The target was a MarR-family DNA-binding transcriptional regulator from Saccharopolyspora.

Target sequence: MVVKIDSPLPPEQLGPRLAEIYAVLGPLYRRATRVVENESPHTGLSVGVRTVLELLVRTGTAETVPQIARTLGLSRQFVQRMVNDALEQGFVVLKRNPAHRRSSLVELTEPGQTAIRTVQGSEHEVLGHVDGDLTDAEIATTLRVLRRMLAAVNEIDV

Starting minibinder sequence: SKLDEAIKIFEKYAAKKVKDKEKLKEIVKSQKKALEKAESLEAIAISLGNFFEGDEELEEEMIDEVLKLDQ

Modelled complex:
Amino acid sequence: MVVKIDSPLPPEQLGPRLAEIYAVLGPLYRRATRVVENESPHTGLSVGVRTVLELLVRTGTAETVPQIARTLGLSRQFVQRMVNDALEQGFVVLKRNPAHRRSSLVELTEPGQTAIRTVQGSEHEVLGHVDGDLTDAEIATTLRVLRRMLAAVNEIDV
Amino acid sequence: SKLDEAIKIFEKYAAKKVKDKEKLKEIVKSQKKALEKAESLEAIAISLGNFFEGDEELEEEMIDEVLKLDQ
Repeated sequence: MVVKIDSPLPPEQLGPRLAEIYAVLGPLYRRATRVVENESPHTGLSVGVRTVLELLVRTGTAETVPQIARTLGLSRQFVQRMVNDALEQGFVVLKRNPAHRRSSLVELTEPGQTAIRTVQGSEHEVLGHVDGDLTDAEIATTLRVLRRMLAAVNEIDV
Repeated sequence: SKLDEAIKIFEKYAAKKVKDKEKLKEIVKSQKKALEKAESLEAIAISLGNFFEGDEELEEEMIDEVLKLDQ
């Protein structure tokens, strides 16, 4: 049996279909962030702090607050507050930037790396019990769509 | 201390943007606590400066004044 090839949706059909995805993302994100916030007093990792630390883990390098803010699409003021919280918890340190005197590098500490690994491990365990029959192909397709949506939104914000 | 002096300078500049005295006190307290272990005046000045995103002249003026504490 030959499976018909899906064609790209025109804008008037694509909009409503992508909006269905937003209808799920909102509740998912809010519930996931509530779990993280409930663990925050124990772990020291609010949603905001976790977001900054995960970036530092992903890049593997020390970053300036403006660089972090640009990458995450967040204000420097908000990122600085998250870095302040991380500093108080000992999860990051500020290092001198030898390439630029008027900047300071945010560097992940070993405690910070351990904290993020612990939270991610717990999250992966919970997510591993998602009921059903999800396949790699379905996950890959979902990621492709979500990354495309994110890229489109980022191009609008100048 | 240098941190205490830097925080006083920061508060002077932040008061130009934040008129709510209680909110300003919270911001100042948070900055001081976060920066207690900062290893250099530059790290303190840059960190405080990020509060002034959107007002580059105010940011640079505050940073320059803080950095003069070492001169």

The structures and outcomes described here were all computed, and none was checked by experiment.

The first design made two substitutions in the binder, Ala43Leu in helix 3 and Glu53Tyr in the following loop. Neither original residue had assignable contacts, because the starting binder could not be placed reliably on the target. The variant was inferior by the score. It had no dependable pose either, leaving nothing to explain the difference, and the starting sequence remained the template.

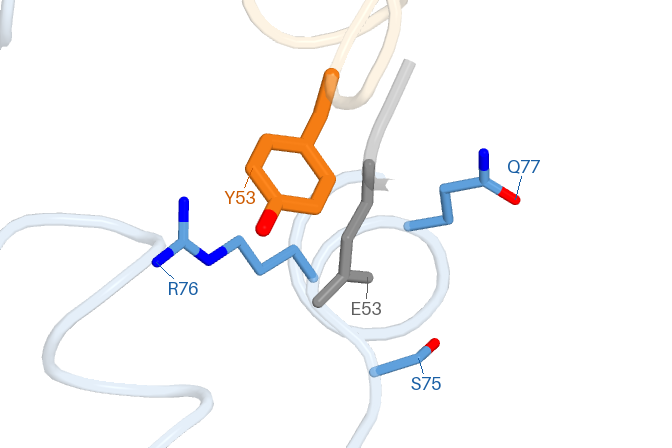
Glu53Tyr near target Ser75, Arg76 and Gln77, with the old side chain gray, the new one orange and target residues blue. Each close-up shows one of several predicted models, with close polar atoms joined by dashes; the discussion ignores those that don't recur across predictions.

Next came Glu39Asp in a loop and Ile46Tyr in helix 3, again at positions without defined partners. Predicted affinity rose, and this became the template. A credible pose emerged, with Asp39 grazing target Leu94 and Tyr46 lying against the target's Arg101, Arg102 and Ser103, hydrogen-bonded to the Arg101 backbone. A flat ring with a polar tip plausibly suited that loop better than isoleucine, although the two substitutions were not separated.

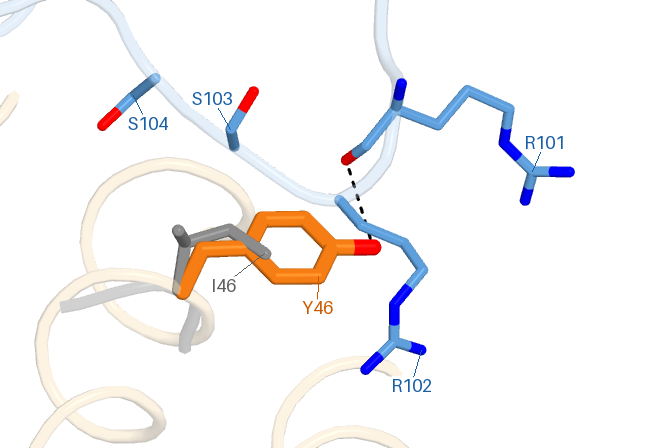
Ile46Tyr beside target Arg101, Arg102, Ser103 and Ser104.

Ser30Asn in helix 2 was paired with Glu59Asn in helix 4. The serine had only brushed target Glu88, whereas the glutamate formed a salt bridge with target Arg76. This was a far poorer predicted binder, with no reliable placement. Losing the charge opposite Arg76 seemed the likelier cause, since a shorter, neutral amide cannot supply that attraction.

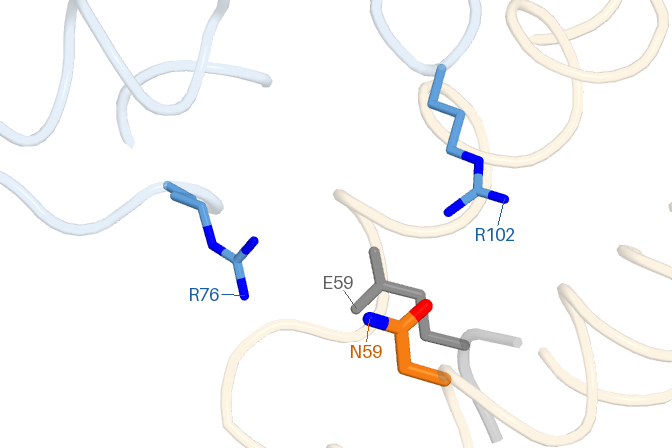
Glu59Asn with target Arg76 and Arg102.

Tyr46Trp and Asn50His both altered helix 3. Tyr46 had rested on the target's 101–103 loop, while Asn50 packed against target Val65, Arg76 and Gln80 and hydrogen-bonded to the latter two. The pair was predicted to impair binding severely, and the pose became uncertain. Both replacements were bulkier and rearranged the hydrogen-bonding groups, so either could have spoiled the fit.

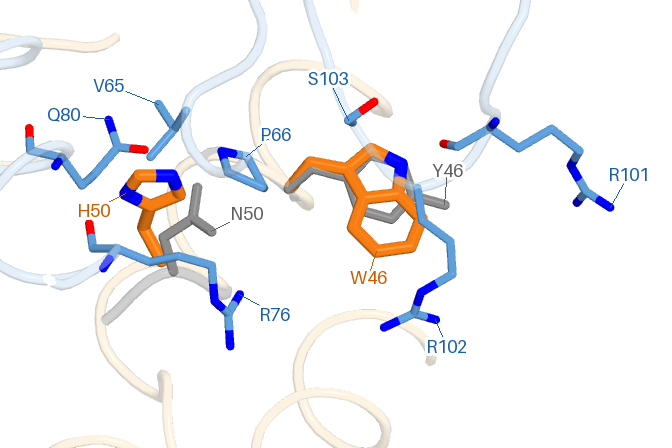
Tyr46Trp and Asn50His laid onto the earlier pose, with target Val65, Pro66, Arg76, Gln80 and Arg101 to Ser103.

Ser30Leu and Ser40Asp replaced two peripheral serines, the first just reaching target Glu88 and the second, in a loop, just reaching target Arg96. Predicted affinity fell sharply, and no convincing complex formed. Such faint contacts did not explain so large a loss. Ser40 lay just before helix 3, so a change in the binder's own local structure was one possibility.

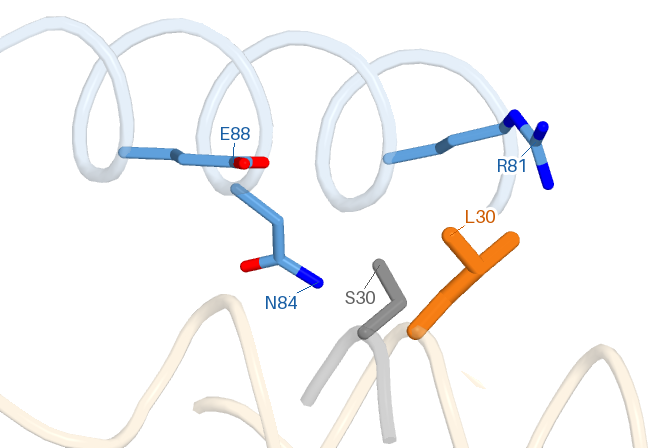
Ser30Leu near target Arg81, Asn84 and Glu88.

Ser47Tyr was tested alone, at a helix 3 position where serine had been in marginal contact with target Gln80, Leu94 and Ser104. The modelled interaction got stronger, and the substitution was kept. Tyr47 packed against the target's Val65, Gln80, Val83, Asn84, Leu87 and Leu94 and hydrogen-bonded with Gln80 and Asn84. It apparently filled a partly hydrophobic hollow that serine had left empty, while satisfying the polar rim. Binder Ser30 and the Ala43 backbone also gained hydrogen bonds, to target Asn84 and Ser104 respectively, though Ala43 and Asn50 gave up some packing.

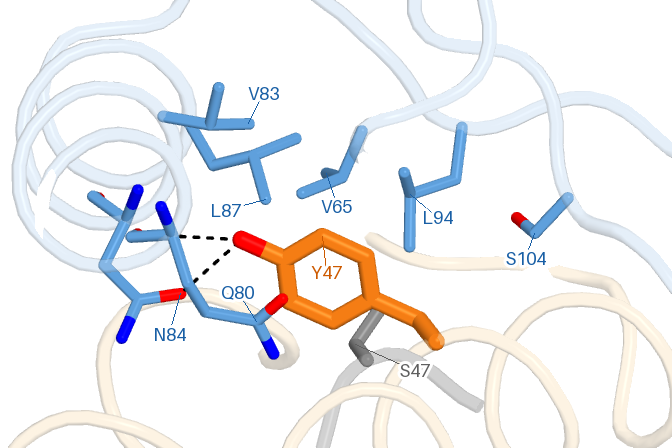
Ser47Tyr among target Val65, Gln80, Val83, Asn84, Leu87, Leu94 and Ser104.

In helix 2, Ser30Lys and Ala34Pro replaced a serine hydrogen-bonded to target Asn84 and an alanine packed against target Asn84 and Leu87. The design was far inferior by the score. Pro34 kept the alanine's contacts, but Lys30 scarcely reached Asn84, and binder Gln31 switched its hydrogen bond from that residue to target Gln80. Binder Asp39 gained contacts with target Lys95 and Arg96. Proline lacks the amide hydrogen a helix needs, so distortion may have compounded the lost bonds to Asn84.

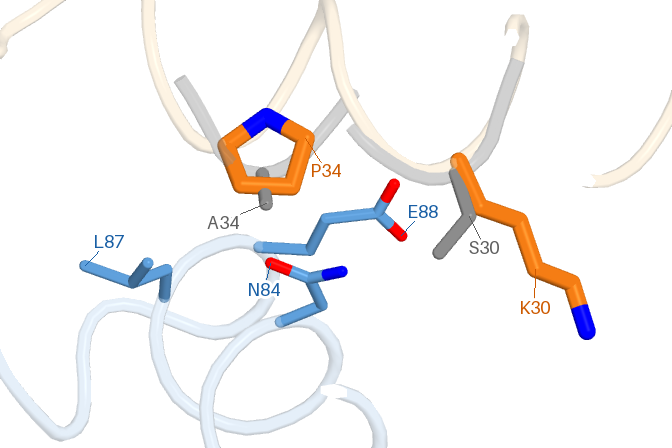
Ala34Pro and Ser30Lys opposite target Asn84, Leu87 and Glu88.

Ser40Met and Glu53Leu put hydrophobic side chains into two binder loops. Ser40 had lightly touched target Arg96, and Glu53 had packed on target Arg76 and formed a salt bridge with it. The modelled interaction became much weaker, with no trustworthy pose. Leucine could not pair with the arginine's charge, a plausible cause, although Met40 might have contributed.

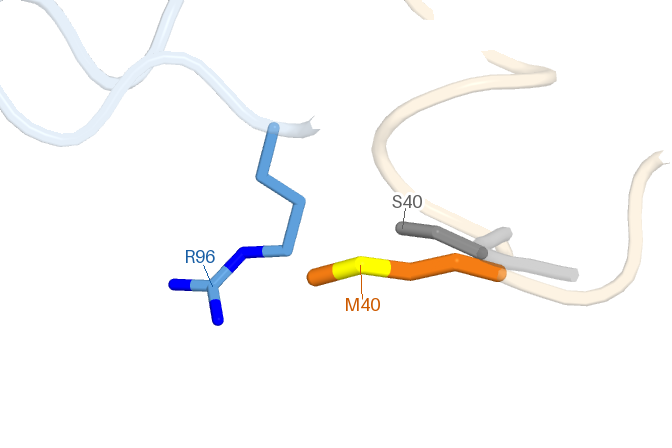
Ser40Met laid onto the earlier pose, beside target Arg96.

Tyr46Gln and Tyr47Phe changed the adjacent tyrosines of helix 3, one lying along the target's 101–103 loop and the other in the hollow beside target Gln80 and Asn84. Predicted affinity dropped steeply, and the binder could no longer be placed with confidence. Glutamine removed a broad packing surface and phenylalanine a hydrogen-bonding hydroxyl, but their separate costs could not be distinguished.

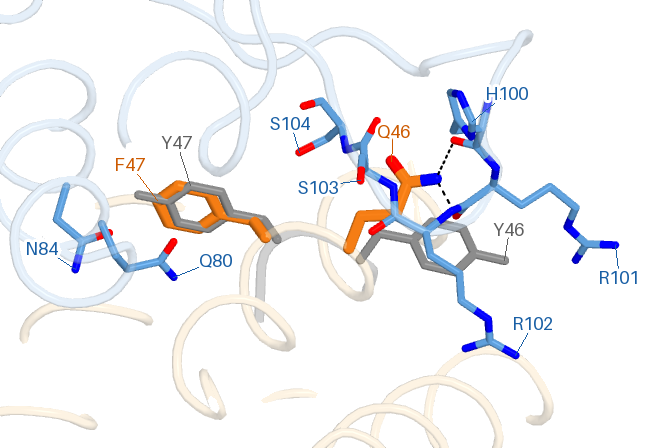
Tyr47Phe and Tyr46Gln with target Gln80, Asn84 and His100 to Ser104.

Glu60Asp shortened a helix 4 side chain that formed a salt bridge with target Arg102. Predicted binding was essentially unchanged, and the template stayed as it was. Asp60 made the same bridge, suggesting that the long, flexible arginine could accommodate either acid.

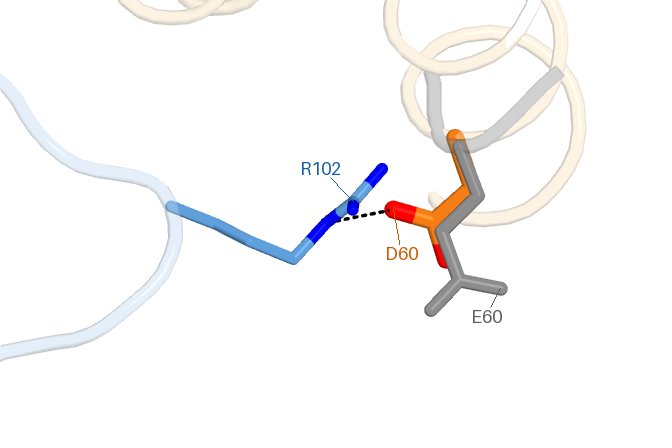
Glu60Asp opposite target Arg102.

Ala34Tyr and Tyr46Thr added a ring where alanine had packed on target Asn84 and Leu87, and removed the one lying against the target's 101–103 loop. The result was a poorer predicted binder. Tyr34 touched only Asn84, while Thr46 kept Arg102 and Ser103, lost Arg101 and hydrogen-bonded to target Ser104. Binder Asp39 gained contacts along target residues 94–96, but binder Ser30 and Gln31 lost their hydrogen bonds to Asn84, as did Ala43 to Ser104. The larger residue at 34 may have displaced helix 2, though the threonine could also have been responsible.

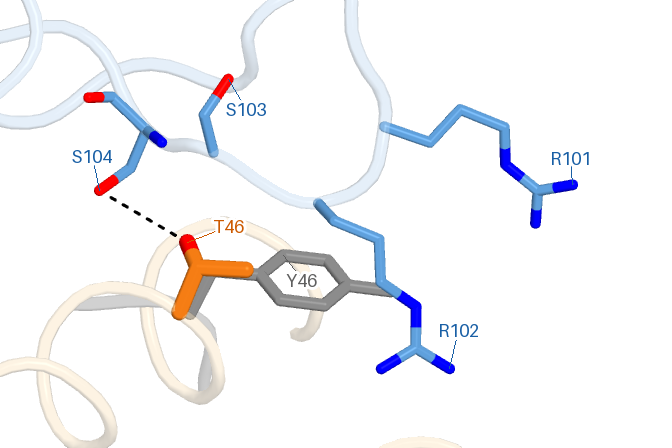
Tyr46Thr beside target Arg101, Arg102, Ser103 and Ser104.

Asp4Glu in helix 1 and Glu26Gln in helix 2 involved residues with no persistent target contact. Together they were predicted to improve binding, and both entered the template. Neither new residue engaged the target steadily. Elsewhere, binder Glu42 formed a salt bridge with target Arg101, Asn50 regained target Val65 and the Phe51 backbone hydrogen-bonded to target Gln77, while Glu60 lost target Arg102. The effect was presumably indirect, perhaps through helix stability or overall charge, and the contacts did not settle its origin.

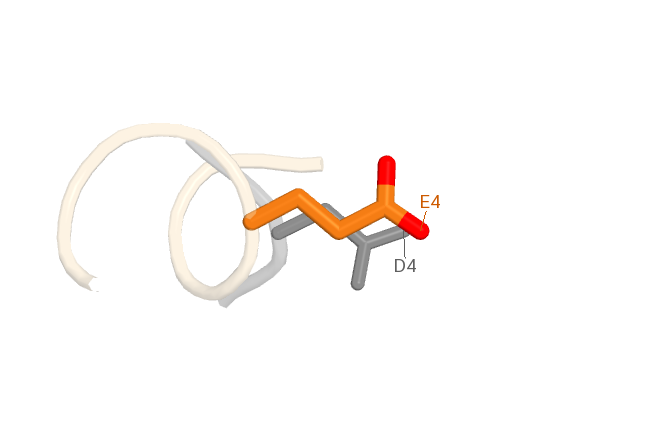
Asp4Glu, with no target residue close enough to be drawn.

Ser30Asn then returned on its own, replacing the serine hydrogen-bonded to target Asn84. Predicted affinity held about level, and the substitution was not retained. Asn30 only skimmed Asn84, but binder Gln31 gained a hydrogen bond to target Gln80, Lys33 a salt bridge to target Glu88, and Asn50 packing on target Arg76. These changes may have offset one another. The tolerance of asparagine here also pointed toward Glu59Asn as the source of the earlier loss, albeit on a different template.

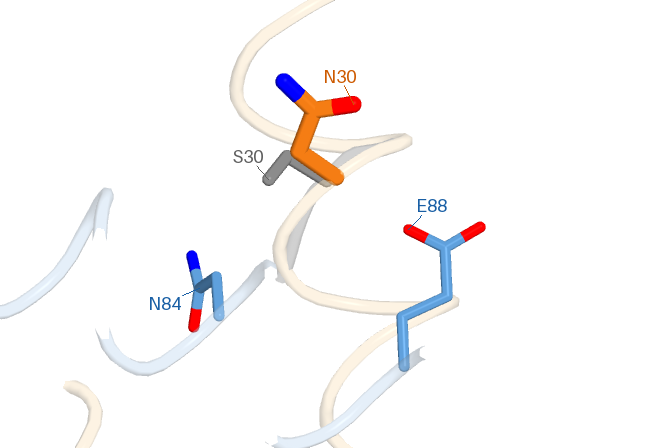
Ser30Asn near target Asn84 and Glu88.

Glu53Lys was combined with Asp64Ser in helix 4. Glu53 had held target Arg76 through packing, a salt bridge and a hydrogen bond to its backbone, whereas Asp64 had no lasting partner on the target. The design proved much inferior by the score and had no well-defined pose. A positive charge facing Arg76 was the most likely problem, consistent with the earlier loss when leucine replaced this acid.

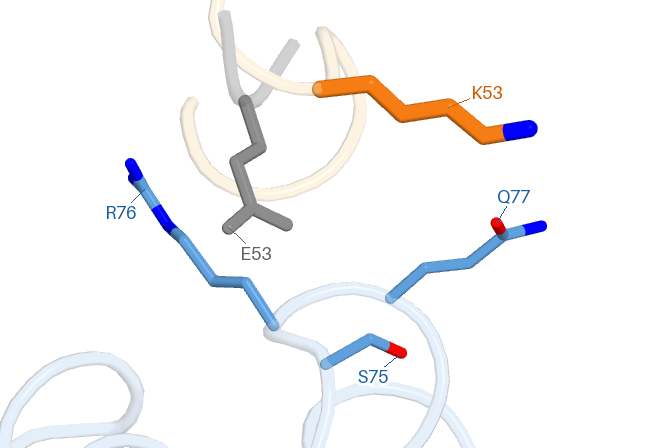
Glu53Lys near target Ser75, Arg76 and Gln77.

Gln31Tyr in helix 2 and Leu48Thr in helix 3 replaced a hydrogen-bond partner of target Asn84 and a leucine at the fringe of target Gln80. The modelled interaction weakened greatly, and the placement became unreliable. Tyrosine may have been too bulky to reproduce the glutamine's bond, or the small, β-branched threonine may have destabilized helix 3.

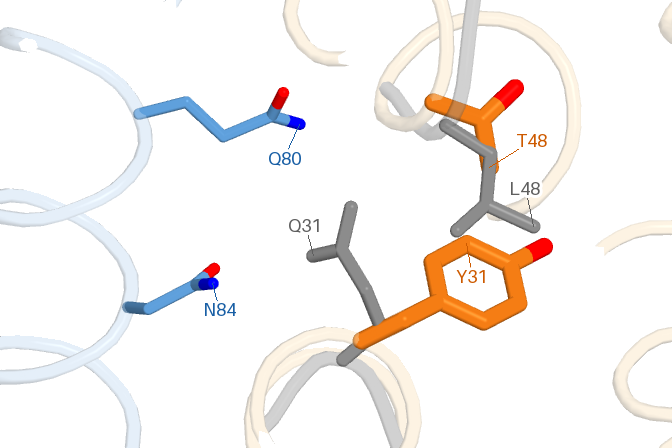
Gln31Tyr and Leu48Thr laid onto the earlier pose, with target Gln80 and Asn84.

Ser30Asn was next paired with Ile44Leu in helix 3. Ser30 had its hydrogen bond to target Asn84, and Ile44 made no regular contact with the target. This was a better predicted binder and became the template. Asn30 now packed on Asn84 and hydrogen-bonded to it through both side chain and backbone. Binder Gln31 gained target Gln80, and Lys33 gained Asn84 and a salt bridge to target Asp85, while Ala34 lost its packing and Tyr46 lost target Arg101. Since Ser30Asn alone had been neutral on the same template, Leu44 evidently mattered despite staying off the interface, perhaps by adjusting how the binder's helices packed together.

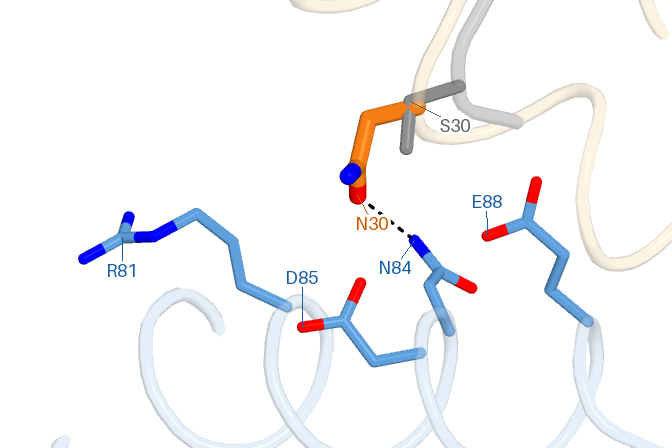
Ser30Asn with target Arg81, Asn84, Asp85 and Glu88.

Asn30Tyr and Asn50Asp replaced two amides, one bonded to target Asn84 and the other packed on target Val65 and Arg76 with a hydrogen bond to the arginine. Predicted affinity fell, and neither was kept. Tyr30 packed on target Arg81 but held Asn84 only through its backbone. Asp50 lay against target Val65 and Pro66 instead of pairing with Arg76, and binder Glu53 lost its bridge to that arginine, although Asp64 gained one to target Arg102. A carboxylate beside hydrophobic residues and a looser hold on Asn84 were both plausible costs.

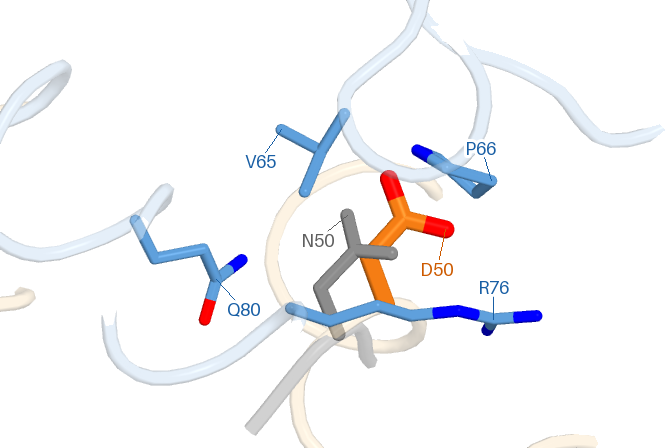
Asn50Asp among target Val65, Pro66, Arg76 and Gln80.

The best design overall carried Asp4Glu, Glu26Gln, Ser30Asn, Glu39Asp, Ile44Leu, Ile46Tyr and Ser47Tyr. It was a far better predicted binder than the starting sequence and had a confidently modelled interface.

Final sequence: SKLEEAIKIFEKYAAKKVKDKEKLKQIVKNQKKALEKADSLEALAYYLGNFFEGDEELEEEMIDEVLKLDQ

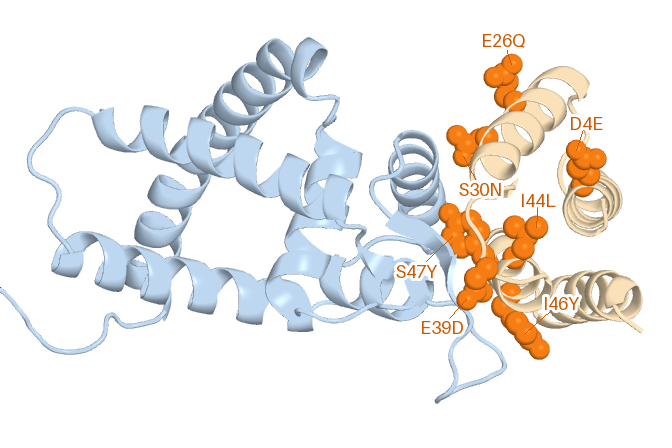
The whole final complex, with the target pale blue, the binder pale orange and the side chains that differ from the start as orange spheres.

The predictions favored an interface centered on binder Tyr47, with its ring among target Val65, Val83, Leu87 and Leu94 and hydrogen bonds to target Gln80 and Asn84. This was the only improvement traced to a lone substitution. Beside it, they favored Tyr46 against target Arg102 and Ser103, and a small Ala43 against target Leu94 and Lys95, where binder residues 37–40 also followed the target's strand and adjoining loop. The target helix was best met by polar side chains: binder Asn30 and Gln31 at Asn84 and Gln80, and Lys33 at Asp85 and Glu88. Target Arg76 was best served by the acids Glu53 and Glu59, with a neutral Asn50 alongside. Away from the interface, the predictions favored keeping Leu44 and the Glu4 and Gln26 pair.

The changes to avoid, on these predictions, were removing or reversing the negative charges around target Arg76, replacing the binder's interface tyrosines, putting proline into helix 2, and trading the small or amide residues facing target Asn84 for bulky ones. Replacing binder Ser40 or Leu48 also accompanied large predicted losses. All of these warnings came from paired substitutions, so they applied more firmly to the combinations than to any one residue.